Client: The target is a bacterial PIN domain-containing protein.

Target sequence: MILYLDTSALVKLYAEEAGSGLVRQRVRDSDLIATSLVAYAEARSALARKGRSREISRPALTQCKKEFERDWLRLHRLPIDETLIRKAGQLAEEYALRALDALHLATADLMQITLRDAVTFACFDDALNKAAEARGLALLVRP

Starting nanobody, numbered sequentially along the chain: DVQLQASGGGSVQAGGSLRLSCVASQNLSSNAVLGWYRQVPGSQRERVALIGENFIWYAGSVEGRFTISRDNAKNSIYLQMNNLKPEDSAVYYCRAIDGDEYWGQGTQVTVSS

All structures and outcomes here are computed predictions, untested by experiment.

The first design is I97V, in the binder's CDR3, where I97 rests against target L115 and R116. Is it worth pursuing for binding?

Consultant: Yes, it is predicted to bind better, and it becomes the baseline. V97 keeps the R116 contact, while binder V33 gains contact with target T114 and L115. The smaller side chain may let the neighbouring surface settle closer.

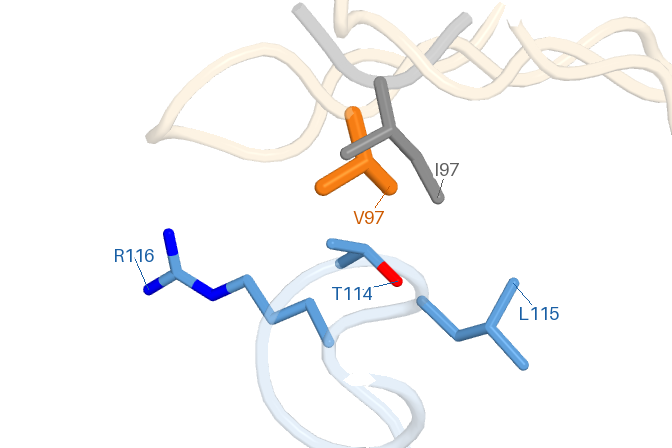
I97V beside target T114, L115 and R116, with the old side chain gray, the new one orange and target residues blue. Dashes in these pictures mark polar contacts in a single prediction; only those that persist from model to model count as bonds in the text.

Client: Should V97K, which replaces the valine touching target R116, be avoided?

Consultant: Yes, predicted binding drops sharply, and no reliable bound arrangement emerges. A long, positive lysine probably sits poorly beside the target's arginine. V97 stays.

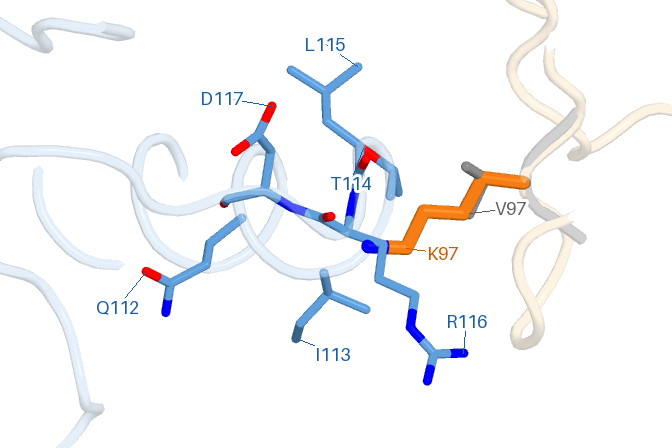
V97K overlaid on the baseline pose, with target residues Q112 through D117.

Client: In CDR3, R95 hydrogen-bonds to the backbone of target L115 and R116. What verdict would you give R95Y?

Consultant: Very unfavourable; modelled binding falls a long way. The binder has no convincing placement, perhaps because a rigid tyrosine ring cannot reproduce arginine's flexible reach and multiple hydrogen-bond donors.

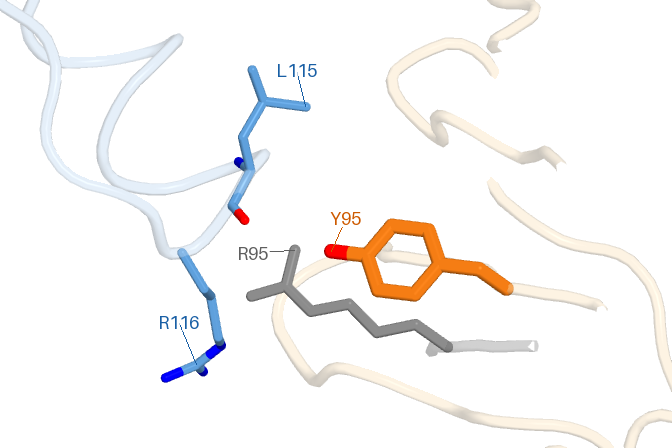
R95Y with target L115 and R116.

Client: I56, in CDR2, has no lasting contact with the target. Is I56L likely to hurt the interaction?

Consultant: No, it is expected to help, and it joins I97V in the baseline. L56 only grazes target H76, but its neighbour F55 gains contact with target L78 and L115. Moving the side-chain branch away from the backbone may let the loop present F55 better.

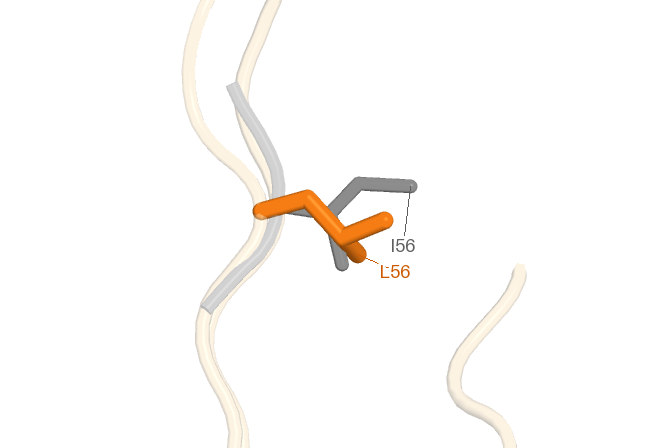
I56L, with no target residue near enough to be drawn.

Client: Binder L56 grazes H76, and V97 now touches both L115 and R116 on the target. Is L56T together with V97I worth pursuing?

Consultant: No, the pair is predicted to bind far worse. I97 keeps the same partners and binder R95 gains a salt bridge to target D117, but T56 makes no stable contact. Binder V33 and F55 both lose target L115, and F55 also loses L78. That lost hydrophobic packing may explain the drop, though neither change can be blamed alone.

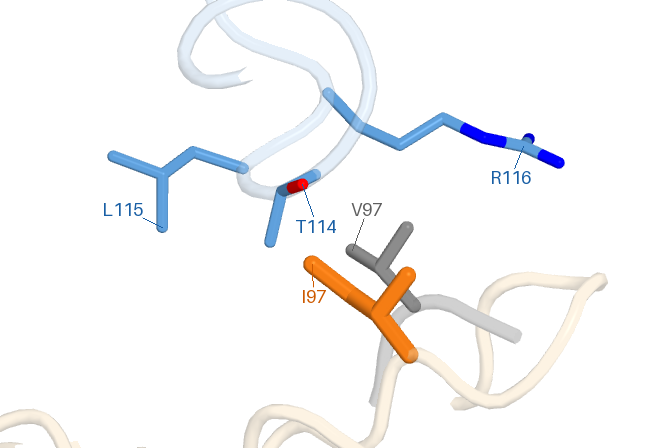
The V97I change of the pair, with target T114, L115 and R116.

Client: Should L56Y be avoided, given that the leucine only brushes target H76?

Consultant: Yes, computed binding drops. Y56 still brushes H76, but binder F55 loses target L78 and L115, and binder V97 loses L115. The bulky ring may shift how the binder sits.

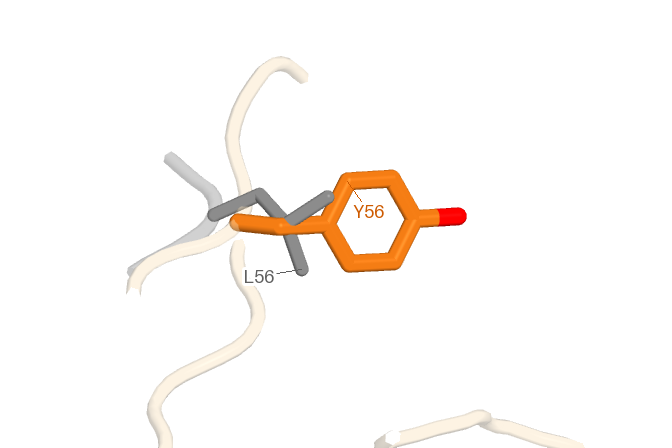
L56Y, with no target residue within drawing range.

Client: Binder F55 lies against target H76, L78 and L115, while R95 bonds to the target backbone at L115 and R116. What is your verdict on F55A with R95K?

Consultant: Strongly unfavourable; predicted binding goes far down, with no dependable complex to inspect. Alanine removes the ring, and lysine keeps the charge without arginine's forked hydrogen-bonding group. Either or both could be responsible.

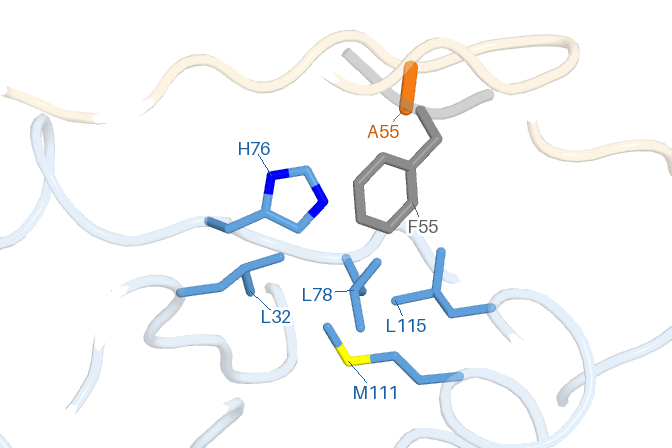
F55A overlaid on the baseline pose, with target L32, H76, L78, M111 and L115.

Client: Is F55I likely to hurt, since it removes the ring touching target H76, L78 and L115?

Consultant: No, the modelled interaction stays about the same. I55 keeps only H76, and binder W57 loses that histidine, but binder N54 gains contact with target P79. The gain may offset the losses. The baseline keeps F55.

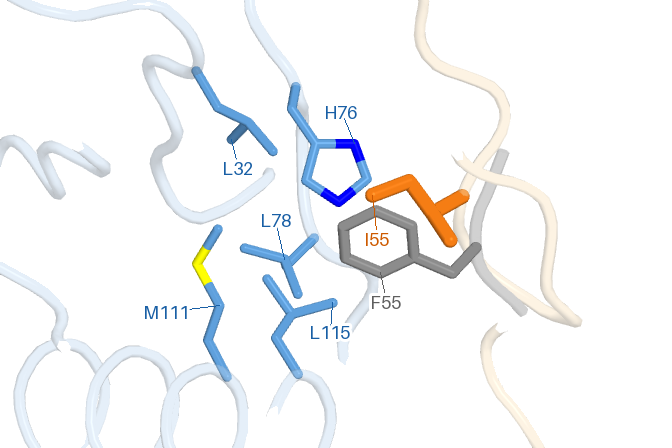
F55I among target L32, H76, L78, M111 and L115.

Client: W57, also in CDR2, sits against target D31, L32 and H76. Is W57M worth pursuing?

Consultant: No, it is expected to bind much worse, and its position on the target is uncertain. A slim, flexible methionine probably cannot replace tryptophan's broad, flat packing surface.

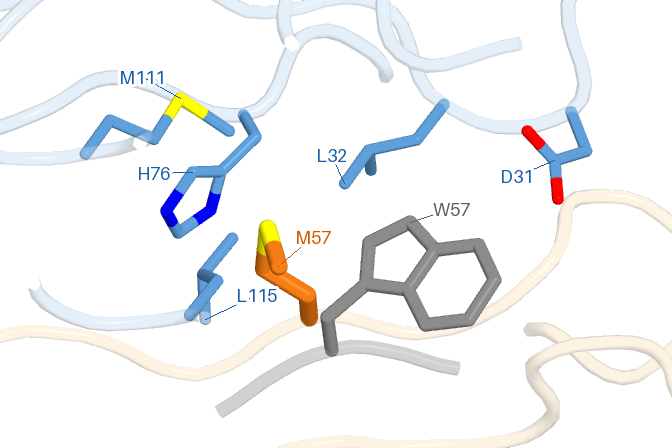
W57M with target D31, L32, H76, M111 and L115.

Client: Should F55V be avoided? It puts a valine where the ring meets target H76, L78 and L115.

Consultant: Yes, predicted binding drops. V55 touches only H76, binder N54 gains target P79, and binder W57 loses H76, just as with isoleucine. Binder R95 even adds a salt bridge to target D117. These contacts do not explain the decline; valine may simply fill too little space.

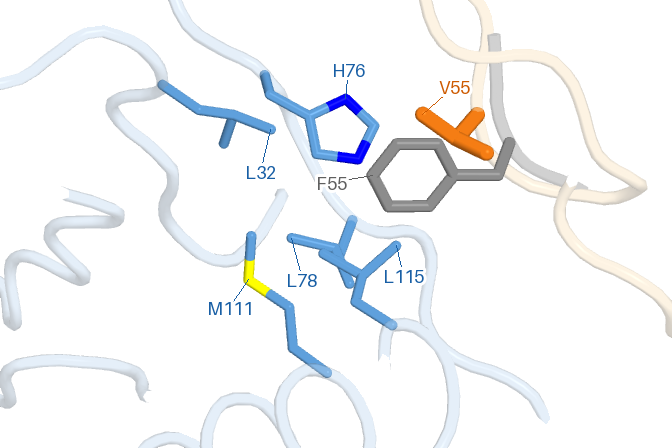
F55V among target L32, H76, L78, M111 and L115.

Client: What verdict would you give R95Q, at the arginine bonded to the backbone of target L115 and R116?

Consultant: Unfavourable; computed binding falls steeply, and no credible docking remains. Glutamine can donate hydrogen bonds, but it is shorter and uncharged, so reach or charge probably matters here.

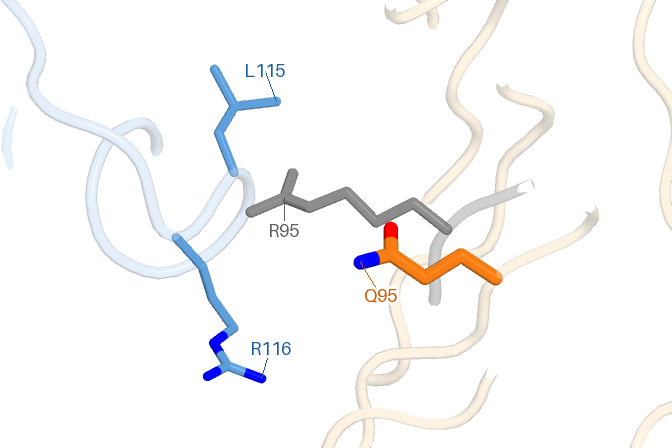
R95Q with target L115 and R116.

Client: Could you tell me whether W57Y is likely to hurt? The tryptophan contacts target D31, L32 and H76.

Consultant: Yes, it is predicted to hurt, though less than methionine. Y57 keeps those partners and adds a hydrogen bond to the D31 backbone, so the contacts alone do not account for the loss. A smaller aromatic ring may preserve only part of tryptophan's packing.

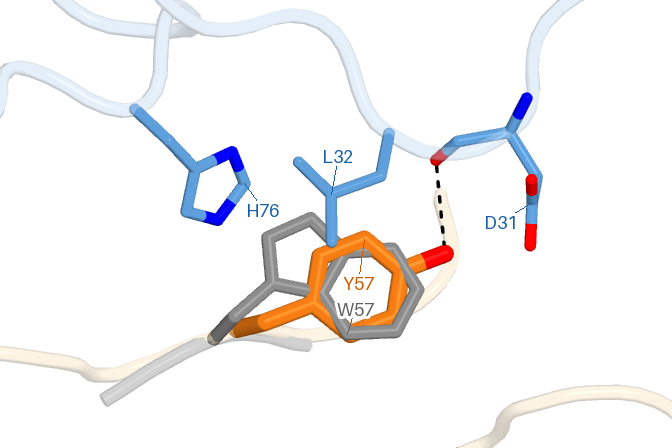
W57Y with target D31, L32 and H76.

Client: R95Y comes up again, now with L56 in the baseline and the arginine still bonded to target L115 and R116. Is it worth pursuing here?

Consultant: No, it is again predicted to bind far worse, without a trustworthy placement. The CDR2 change apparently cannot make up for losing this arginine.

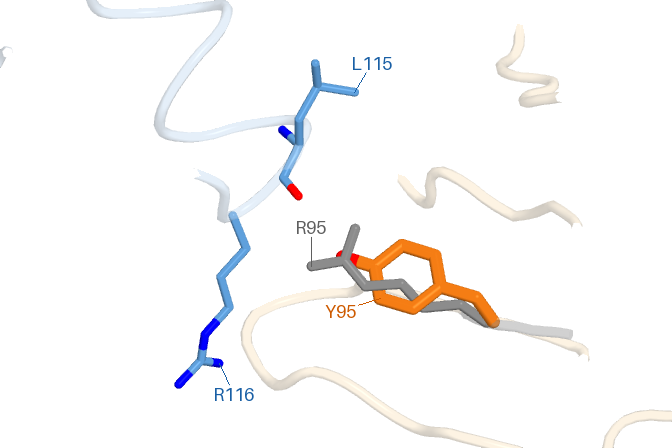
R95Y overlaid on the baseline pose, with target L115 and R116.

Client: Should F55P, replacing the phenylalanine against target H76, L78 and L115, be avoided?

Consultant: Yes, modelled binding drops heavily, and no clear binding mode emerges. Proline offers little reach toward that patch, and it may also distort the backbone at this position.

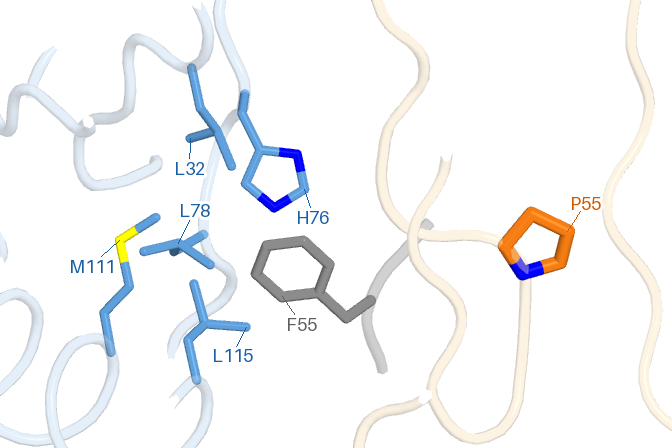
F55P overlaid on the baseline pose, with target L32, H76, L78, M111 and L115.

Client: What is the verdict on L56V, at the leucine that lightly touches target H76?

Consultant: Unfavourable; expected binding goes down. V56 has no persistent contact, binder F55 loses target L78 and L115, and binder W57 loses H76. Like isoleucine and threonine, valine branches next to the backbone, which may set the loop in a less suitable shape.

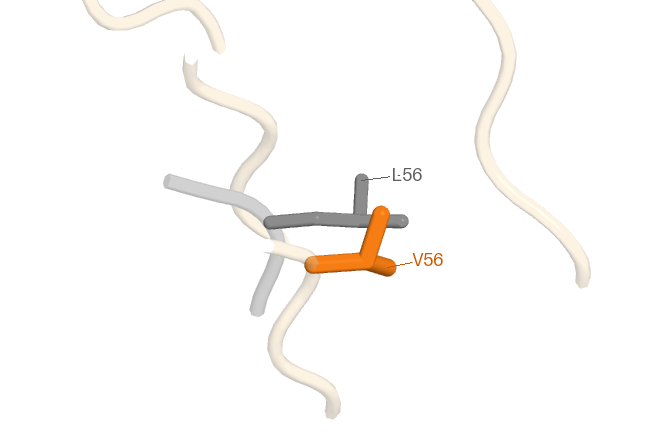
L56V, with no target residue close enough to show.

Client: In CDR2, E53 makes no sustained target contact, while F55 touches target H76, L78 and L115. Is E53P with F55I likely to hurt?

Consultant: No, the pair is actually predicted to help, and both changes enter the baseline. P53 makes no sustained contact either, and I55 keeps only H76. Binder N54 gains target P79, R95 gains a salt bridge to target D117, and W57 loses H76. Since F55I alone is neutral on the same baseline, E53P appears to supply the benefit, at least alongside I55. Proline may steady the loop, or removing glutamate's charge may help.

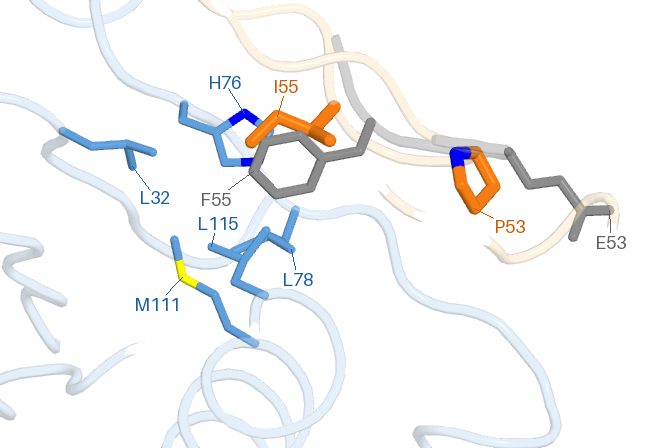
E53P and F55I, with target L32, H76, L78, M111 and L115.

Client: Binder R95 now bonds to the backbone of target L115 and R116 and pairs with D117, while binder G99 hydrogen-bonds through its own backbone to R116. Is R95L with G99W worth pursuing?

Consultant: No, predicted binding is far worse, with no reliable complex. Leucine cannot make arginine's polar contacts, and tryptophan may crowd the loop where glycine fits. Their effects cannot be separated, and the baseline stands.

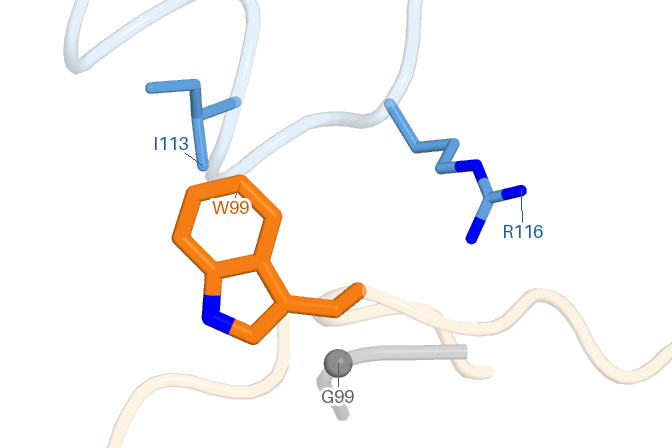
G99W overlaid on the baseline pose, with target I113 and R116.

Client: Which design is best overall?

Consultant: The one carrying E53P, F55I, I56L and I97V. It is predicted to bind far better than the start, with moderate confidence in the modelled interface.

Final sequence: DVQLQASGGGSVQAGGSLRLSCVASQNLSSNAVLGWYRQVPGSQRERVALIGPNILWYAGSVEGRFTISRDNAKNSIYLQMNNLKPEDSAVYYCRAVDGDEYWGQGTQVTVSS

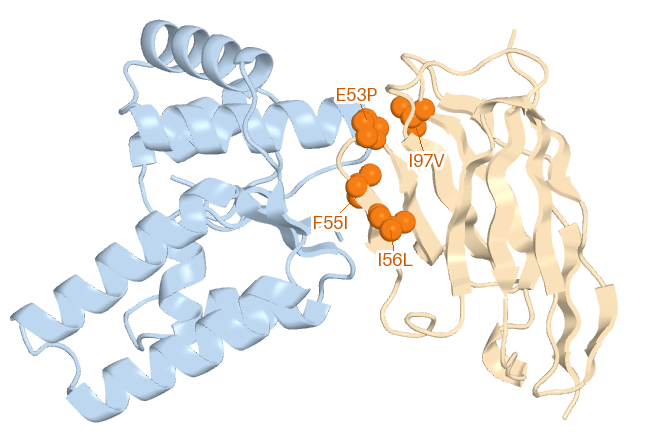
The whole final complex, with the target pale blue, the binder pale orange and side chains that differ from the start as orange spheres.

Client: What does this target want from a binder?

Consultant: The predictions favour polar anchors combined with closely fitted hydrophobic packing. Binder R95 bonds to the backbone of target L115 and R116 and pairs with D117, and every design replacing it fares far worse. Framework R47 touches target I2 and forms salt bridges with D31 and D117, though no design tests it. The backbones of binder N54 and G99 add hydrogen bonds to target H76 and R116 respectively.

For packing, they favour a large aromatic, W57, against target D31 and L32, and a compact V97 against R116, with binder V33 meeting T114 and L115. Position 55 suits a sizeable hydrophobic residue, phenylalanine or isoleucine, against target H76. L56 and, alongside I55, P53 seem to help indirectly.

They disfavour lysine at 97, valine or proline at 55, isoleucine, valine or tyrosine in place of L56, and methionine or tyrosine at 57.